# Nanobody mutations against bacterial ribosomal protein uL24

Target, large ribosomal subunit protein uL24 from bacteria: MARKVLAKPVKMHVKKDDLVMVIRGDDKGKTGRVLEARPRENRVVVEGVNIQKRHMRPTRTNPQGGVVERPGPISASNVMLVCPHCKRPSRMRRNRTEKGPVRVCVRCGKTVD

Starting nanobody, numbered sequentially along the chain: QVQLQESGGGLVQPGGSLRLSCAASGRTFRFYAMSWFRQAPGKEREFVATAFWPPPRTFYADSVQGRFTVSRDNAKNTVYLQMNSLKPEDTAVYYCAIVEILDDGELYEYWGQGTQVTVSS

A model of the two together, with the target as the first chain:
């Protein structure tokens, strides 16, 4: 069996559509919605964060080309959930329920899921 | 060390207005979020309003939506809570809280001492 290096999906503390705050890097302090979660990379794409300029090369069908801006992925460890209840950035703990694990805000104690 | 001081509380009649202030002093730091909470006697502290920058995002408790407004004066390092159309159920001690993000990504939360708001005829 090959000792393969492909990452397994990780359980991340944030999900698509969560409001998060960036806590490290050039975008520190920014908030935005999670547009995409990438569990195999432990990364997320966040609205308005890590905006990357992409130079579209001219082609026959689009001879102008141009610069397109879009959010790029960042490490999930660089974001923190903004609790929908107390509206503060907070760490989450997990509680198990009959329907599976749920996230609980450590600041206010309320279930986020 | 950072200290927060709320002011602007007092006694007001139903339907009146008050403007609370929360001023940060002490060492220079950048804060990215400020919240207002309130606590009435015998009740749990409850969320009132939060503002984030950047981008500007504001959130209000349902019970105050449309009546309360958060604003900021960066030059004075001060955040305000404008409270209009006050009701007796708004009576509480109002607290501001600020979150600081340290270089290692750890969060510190600072609370003020509170200011009393009393709404009664």
């Amino acid at each position: 069996m090959a000792r393969k290096v492909l990452a397994k999906p990780v359980k991340m503390h944030v999900k698509k559509d969560d409001l998060v705050m960036v806590i490290r890097g050039d975008d520190k302090g920014k908030t935005g919605r999670v547009l995409e979660a990438r569990p195999r990379e432990n990364r997320v794409v966040v609205e308005g964060v890590n905006i990357q300029k992409r130079h579209m090369r001219p082609t026959r069908t689009n001879p102008q080309g141009g610069v397109v801006e879009r959010p790029g992925p960042i490490s999930a460890s660089n974001v923190m959930l903004v609790c929908p209840h107390c509206k503060r950035p907070s760490r989450m703990r997990r509680n198990r329920t009959e329907k599976g694990p749920v996230r609980v805000c450590v600041r206010c104690g309320k279930t986020v899921d | 060390q950072v200290q927060l001081q709320e002011s602007g509380g007092g006694l007001v009649q139903p339907g009146g207005s008050l403007r609370l202030s929360c001023a940060a002093s002490g060492r220079t730091f950048r804060f990215y979020a400020m919240s207002w909470f309130r606590q009435a006697p015998g009740k749990e502290r409850e969320f009132v309003a939060t503002a984030f920058w950047p981008p500007p995002r504001t959130f209000y408790a349902d019970s105050v939506q449309g009546r309360f407004t958060v604003s900021r004066d960066n030059a004075k390092n001060t955040v305000y809570l404008q409270m209009n159309s006050l009701k007796p159920e708004d009576t509480a001690v109002y607290y501001c809280a600020i979150v600081e993000i340290l270089d290692d990504g750890e969060l510190y939360e600072y609370w003020g001492q509170g200011t009393q708001v009393t709404v009664s005829s």

All structures here were modelled, and every effect on binding is a prediction drawn from them rather than a measurement.

## Step 1: p.Phe31Val

With p.Phe31Val in CDR1, predicted affinity was far lower than for the starting design, which remained the template for further mutations. Phe31 had no persistent contact with the target, yet the valine variant could not be placed reliably. The contacts did not explain this, though the ring may have supported the loop's shape.

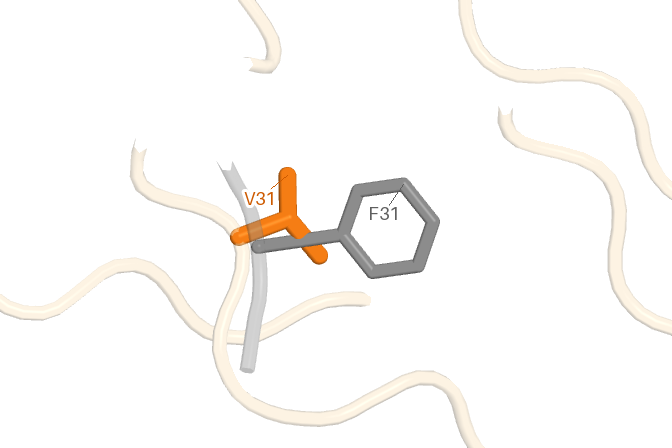
Close-up of p.Phe31Val laid onto the template's pose, with the old side chain gray, the new one orange and no target residue (otherwise blue) near enough to draw. Throughout, dashed lines are the polar contacts of just the one model drawn; a bond that most other predictions lack is treated as absent in the text.

## Step 2: p.Thr50Leu

Computed binding went down with p.Thr50Leu in CDR2, and the template was kept. Thr50 had rested against target Lys87 and hydrogen-bonded to its backbone. Leucine still touched Lys87 but had no hydroxyl for that bond. The binder also lost contacts from Phe47 to target Cys86, Phe59 to Lys87 and Val99 to Pro89, suggesting that the larger side chain disturbed its neighbours.

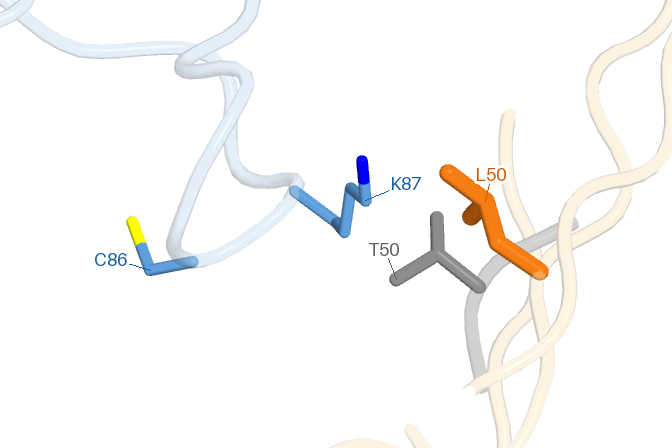
Close-up of p.Thr50Leu with target Cys86 and Lys87.

## Step 3: p.Leu102Phe

The CDR3 mutation p.Leu102Phe made the nanobody much less likely to bind, by the model, and was dropped. Leu102 had used its backbone to hydrogen-bond with target Lys28. Phenylalanine has the same backbone atoms, but no dependable complex emerged, perhaps because the ring did not fit the loop conformation that presented them.

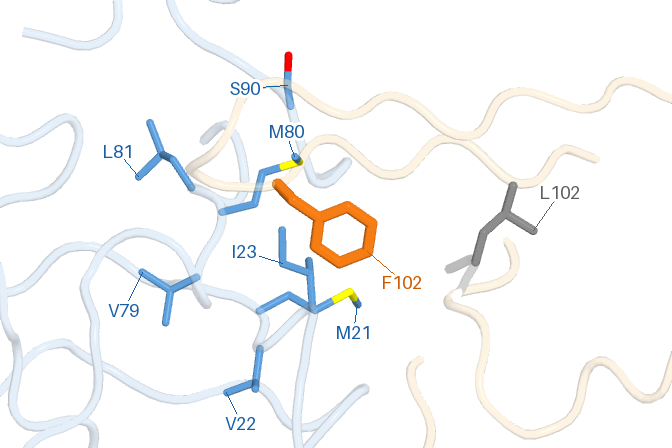
Close-up of p.Leu102Phe on the template's pose, near target Met21, Val22, Ile23 and Met80.

## Step 4: p.Tyr32Ser

Predicted affinity was much lower after p.Tyr32Ser in CDR1, so the template stood. Tyr32 had lain against target Gly29, where the lack of a side chain allows a close approach. The serine variant had no well-defined binding position. Serine kept a hydroxyl but was probably too short to cover that surface.

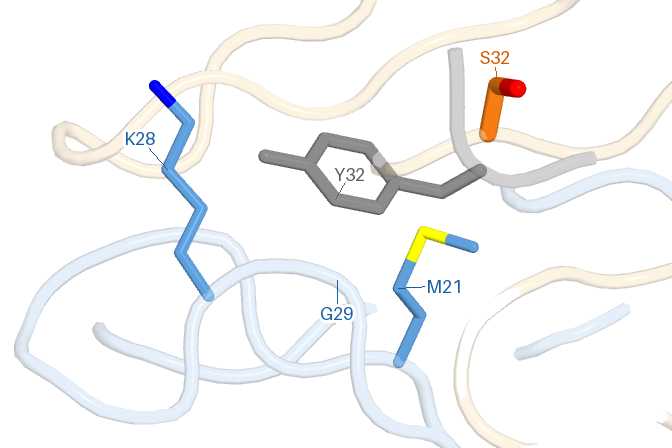
Close-up of p.Tyr32Ser on the template's pose, with target Met21, Lys28 and Gly29.

## Step 5: p.Phe52Ile

The CDR2 mutation p.Phe52Ile sent computed binding sharply down and was not retained. Phe52 had spanned target Met21, Thr31, Val82 and Pro89, a largely nonpolar patch. With isoleucine, the model could not settle on a complex. Hydrophobicity alone seemed insufficient where a broad, flat ring had sat.

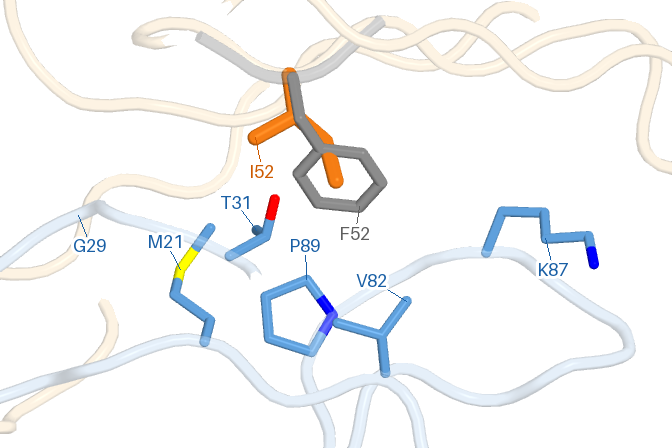
Close-up of p.Phe52Ile on the template's pose, with target Met21, Thr31, Val82 and Pro89.

## Step 6: p.Ile101His

By the model, the nanobody was less likely to bind with p.Ile101His in CDR3, and the template was unchanged. Ile101 had nestled against target Met21, Ile23 and Lys28, with a backbone hydrogen bond to Lys28. Histidine kept only the Ile23 contact. Binder Asp104 also lost its backbone hydrogen bond to target Arg24, and Glu109 its packing against Arg88. A polar ring appeared to suit this greasy spot poorly.

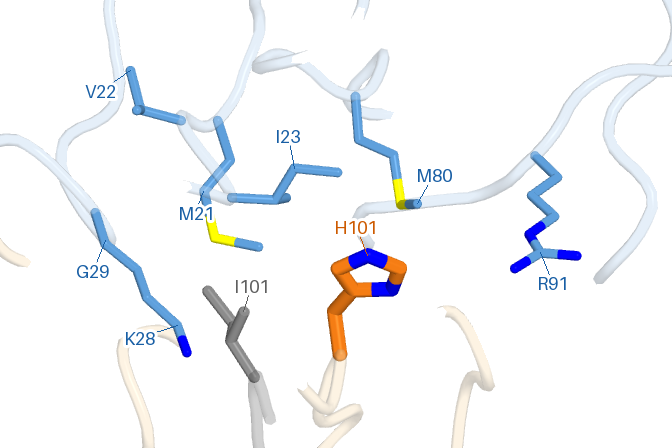
Close-up of p.Ile101His with target Met21, Ile23 and Lys28.

## Step 7: p.Pro54Leu

For p.Pro54Leu in CDR2, predicted affinity was far lower, and the mutation was set aside. Pro54 had touched target Lys30 and formed a backbone-to-backbone hydrogen bond with Thr31 on the same target strand. The leucine variant had no trustworthy pose. A branched, nonpolar side chain may have been ill suited to this position beside a lysine.

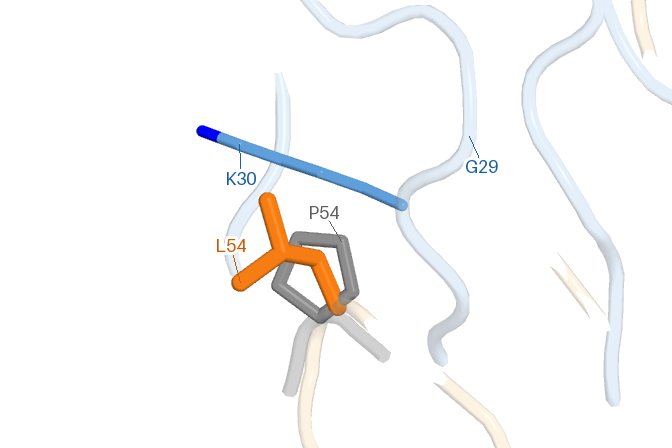
Close-up of p.Pro54Leu on the template's pose, with target Gly29 and Lys30.

## Step 8: p.Tyr32Ile

Computed binding went down steeply with p.Tyr32Ile, leaving the template in place. Tyrosine had met target Gly29, whereas the isoleucine variant could not be docked with any certainty. Isoleucine branches close to the backbone and may have lacked the reach or shape to cover the glycine.

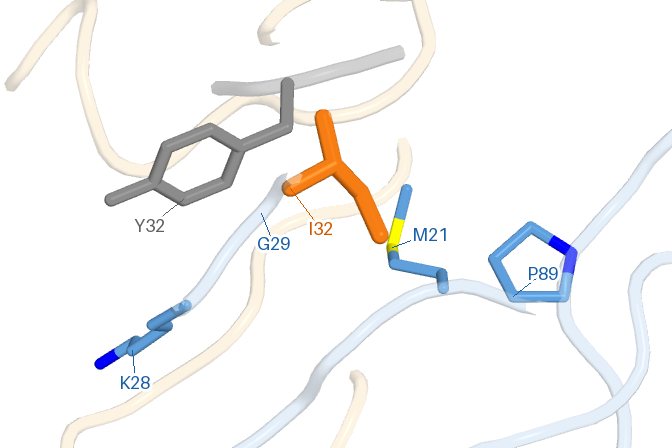
Close-up of p.Tyr32Ile on the template's pose, with target Met21, Lys28, Gly29 and Pro89.

## Step 9: p.Arg57Glu

The CDR2 mutation p.Arg57Glu left the nanobody far less likely to bind, by the model, and was discarded. Arg57 had lain along target Leu19 and Thr31, hydrogen-bonded to Thr31 and formed a salt bridge with target Glu47. No reliable complex was found for the variant. The shorter glutamate probably gave up these interactions while bringing a negative charge toward Glu47.

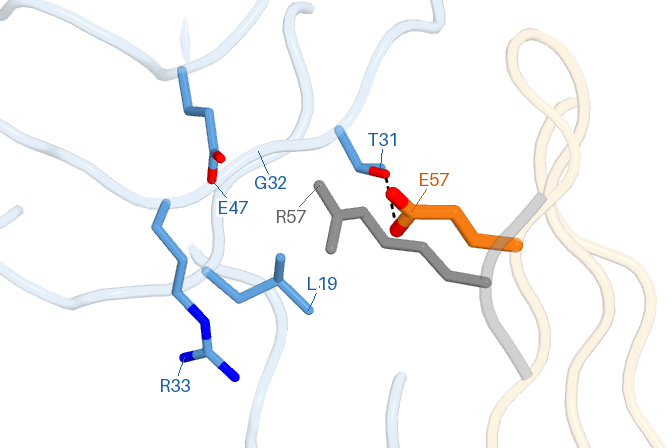
Close-up of p.Arg57Glu with target Leu19, Thr31 and Glu47.

## Step 10: p.Tyr32Phe

Predicted affinity was much lower with p.Tyr32Phe, which was not carried forward. Phenylalanine retained the ring that had touched target Gly29, but the variant's placement was uncertain. Only the hydroxyl had been removed, and no hydrogen bond to the target had been seen for it, so the contacts left the result unexplained.

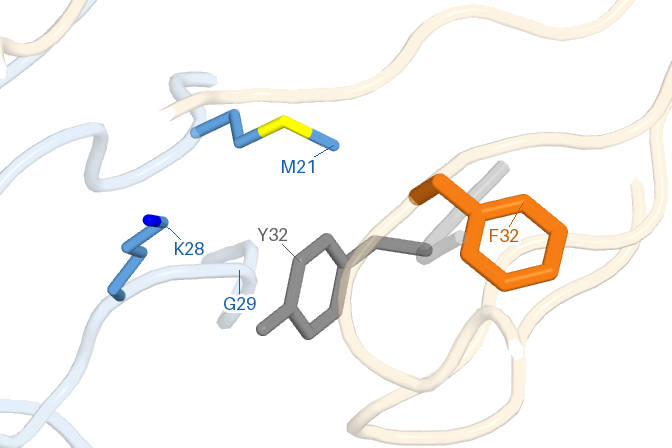
Close-up of p.Tyr32Phe on the template's pose, with target Met21, Lys28 and Gly29.

## Step 11: p.Pro54Asn

Computed binding went up with p.Pro54Asn, and this variant became the template. Like proline, asparagine touched target Lys30 and made the backbone hydrogen bond with Thr31. Elsewhere, binder Val99 lost its contact with target Pro89. No new contact accounted for the gain, although a polar amide may have suited the surroundings of Lys30 better than proline or leucine.

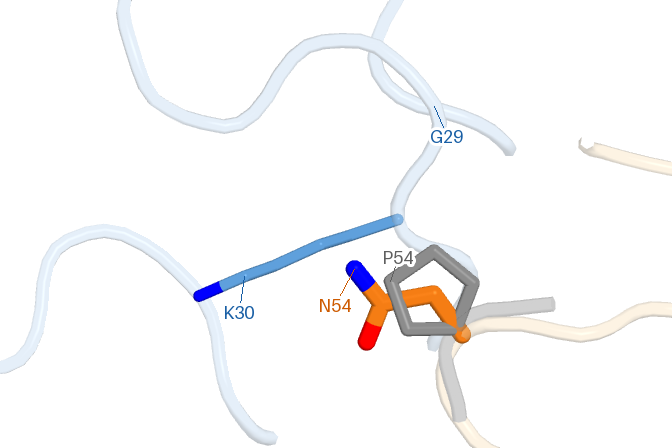
Close-up of p.Pro54Asn with target Gly29 and Lys30.

## Step 12: p.Asn54Gln

With p.Asn54Gln, predicted affinity was about the same, so the template kept Asn54. Glutamine preserved the contact with target Lys30 and the backbone bond with Thr31. The binder gained contacts from Tyr32 to target Met21, Trp53 to Gly29 and Val99 to Pro89, but lost hydrogen bonds from Thr50 to the Lys87 backbone and Arg57 to the Thr31 backbone. These changes may have cancelled out, and either amide appeared acceptable.

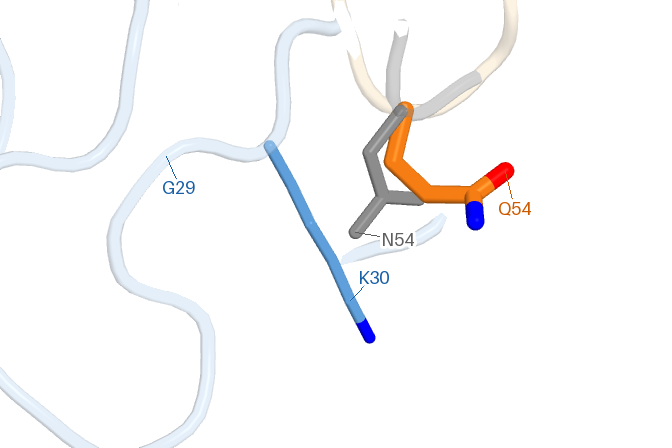
Close-up of p.Asn54Gln with target Gly29 and Lys30.

## Step 13: p.Phe59Leu

The CDR2 mutation p.Phe59Leu made the nanobody more likely to bind, by the model, and joined Asn54 in the template. Phe59 had touched target Leu19 and Lys87, while leucine touched only Lys87. Binder Tyr32 gained contact with target Met21, and Trp53 with Gly29. Meanwhile, Thr50 lost its hydrogen bond and packing with Lys87, and Arg57 its packing against Thr31. The smaller side chain may have let the binder settle toward Met21 and Gly29.

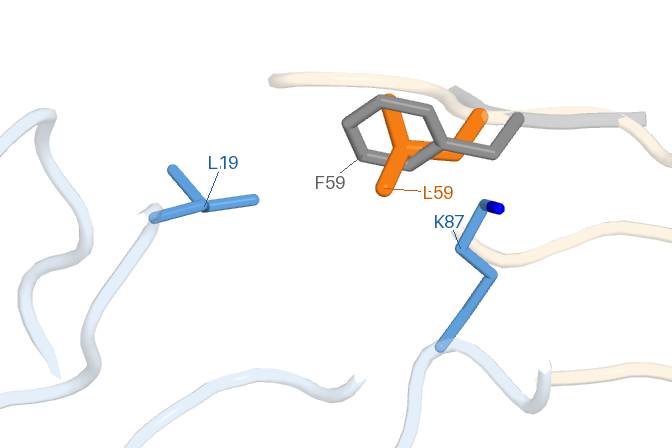
Close-up of p.Phe59Leu with target Leu19 and Lys87.

## Step 14: p.Tyr32Leu

Predicted affinity was lower with p.Tyr32Leu than for the new template, which was retained. Tyr32 by then touched target Met21, Lys28 and Gly29. Leucine kept Met21 and Gly29 but missed Lys28, and binder Ile101 lost its backbone hydrogen bond to that lysine. Tyrosine may therefore have helped hold Lys28 against CDR3.

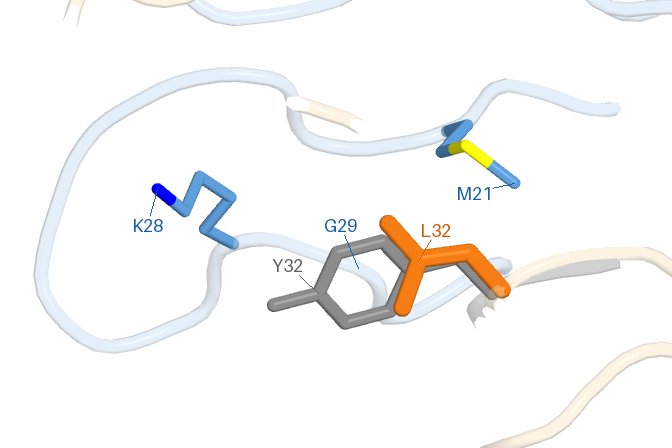
Close-up of p.Tyr32Leu with target Met21, Lys28 and Gly29.

## Step 15: p.Thr50Gln

The mutation p.Thr50Gln drove computed binding far down and was not kept. Thr50 only grazed target Lys87 in this template, whereas glutamine pressed against it. Binder Phe52 gained contact with target Pro89, but the contacts from Tyr32 to Met21 and Trp53 to Gly29 disappeared. As with leucine, a larger residue at binder position 50 seemed to unsettle the fit elsewhere.

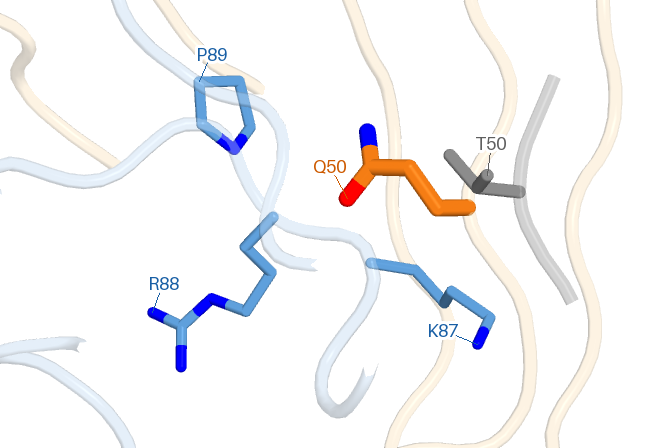
Close-up of p.Thr50Gln with target Lys87, Arg88 and Pro89.

## Step 16: p.Tyr32Arg

By the model, the nanobody was about as likely to bind with p.Tyr32Arg, and the template kept tyrosine. Arginine maintained contact with target Met21 and Gly29 but put a positive charge near Lys28. Binder Ile101 and Leu102 both lost their backbone hydrogen bonds to that lysine. The contacts did not explain this tolerance, and they showed that losing the Ile101 bond could not alone explain the leucine result. Arginine and tyrosine are both long with a polar tip, which may have mattered.

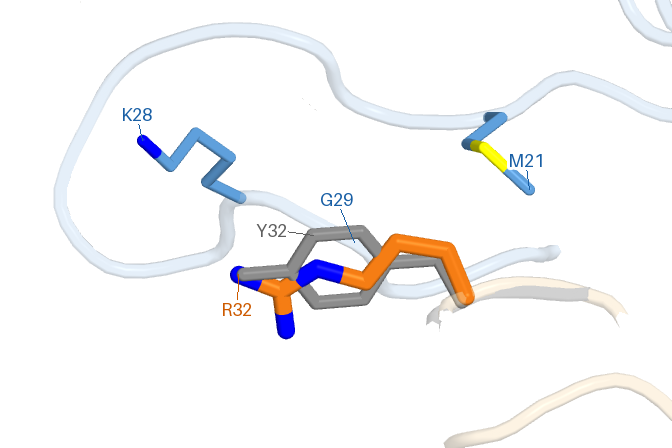
Close-up of p.Tyr32Arg with target Met21, Lys28 and Gly29.

## Step 17: p.Glu106Thr

Computed binding was essentially unchanged by p.Glu106Thr in CDR3, and the template stayed as it was. Glu106 had formed a salt bridge with target Arg91 in the starting design but only brushed it in this template. Threonine made no lasting target contact, suggesting that the charge pair had been contributing little by this step.

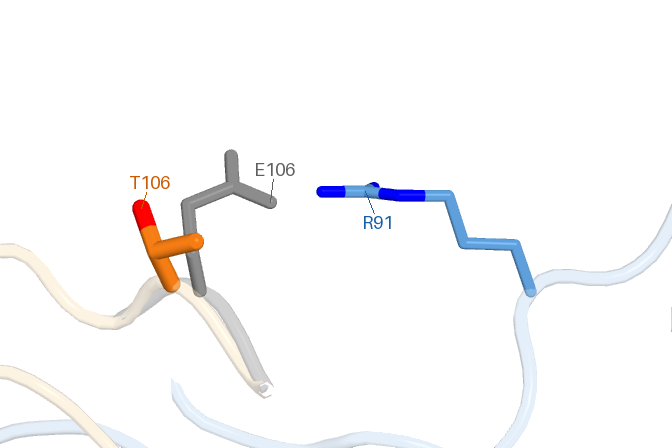
Close-up of p.Glu106Thr with target Arg91.

## Step 18: p.Leu107Phe

Predicted affinity was far lower for p.Leu107Phe in CDR3, so leucine was kept. Binder Leu107 had sat against the nonpolar side chains of target Met80 and Pro89. Phenylalanine held no consistent contact with the target, and the nanobody shifted position. The larger, rigid ring probably could not fit where leucine had.

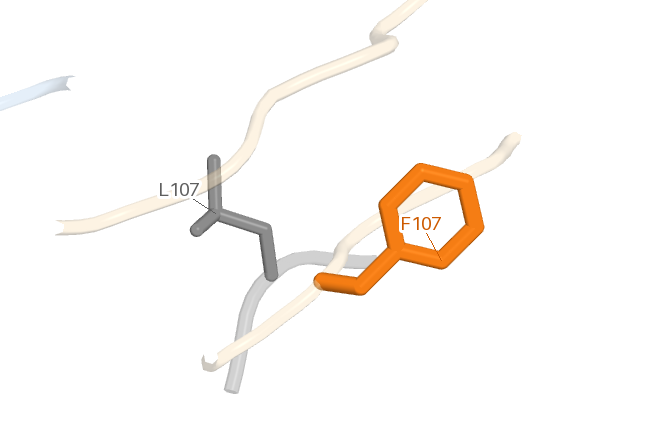
Close-up of p.Leu107Phe with the template laid onto the variant's pose and no target residue near enough to draw.

## Step 19: p.Phe52Gln

With p.Phe52Gln, the nanobody was much less likely to bind, by the model, and the template was retained. Phe52 had covered target Met21, Thr31 and Val82, while the glutamine variant yielded no convincing complex. Together with the isoleucine result, this suggested that the patch needed a broad aromatic surface.

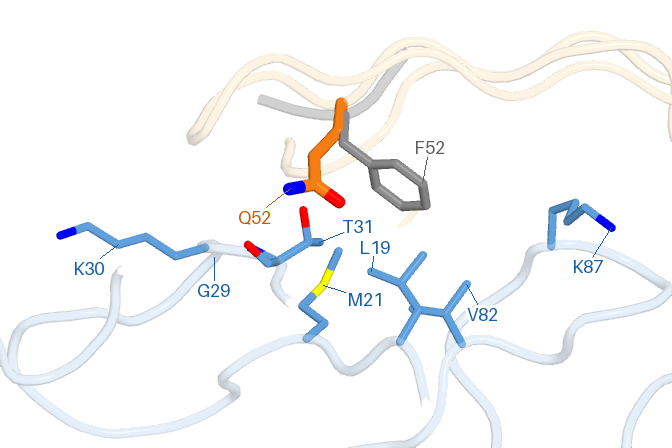
Close-up of p.Phe52Gln on the template's pose, with target Met21, Thr31 and Val82.

## The resulting design

The best design was the template from step 13, carrying p.Pro54Asn and p.Phe59Leu. Its predicted affinity was far higher than the starting nanobody's, and its interface was modelled with confidence.

Final nanobody: QVQLQESGGGLVQPGGSLRLSCAASGRTFRFYAMSWFRQAPGKEREFVATAFWNPPRTLYADSVQGRFTVSRDNAKNTVYLQMNSLKPEDTAVYYCAIVEILDDGELYEYWGQGTQVTVSS

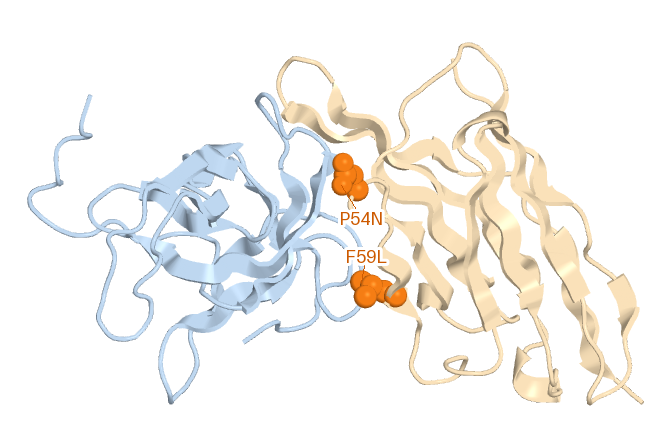
The whole final complex, with the target pale blue, the binder pale orange and the changed side chains, Asn54 and Leu59, as orange spheres.

## What the predictions favored against uL24

The predictions favored closely fitted nonpolar side chains at the core of the interface. These were binder Phe52 over target Met21, Thr31 and Val82, binder Ile101 against Met21, Ile23 and Lys28, and binder Leu107 against Met80 and Pro89. Beside target Gly29, binder position 32 did best with tyrosine or, in the later template, arginine.

Along the target strand bearing Lys30 and Thr31, the models preferred an amide, asparagine or glutamine, at binder position 54. They also favored binder Arg57, which hydrogen-bonded to Thr31. Near target Lys87, smaller residues fared better: threonine at binder position 50 and leucine rather than phenylalanine at 59.

In the final model, target Lys28 was held by the backbones of binder Ile101 and Leu102 and by a salt bridge from Asp103. Binder Glu109 paired with target Arg88 and Arg107, while framework residues Phe37 and Phe47 lay along the target loop from Cys86 to Arg88. Those acidic and framework residues were never mutated, so their importance was inferred from contacts alone. Glu106 appeared dispensable.

The predictions argued against larger side chains at binder positions 50, 102 and 107, loss of the ring at 52, histidine at 101, leucine at 54 and a negative charge at 57. They also disfavored serine or purely nonpolar residues at 32, and valine in place of binder Phe31, even though that ring had no lasting contact with the target.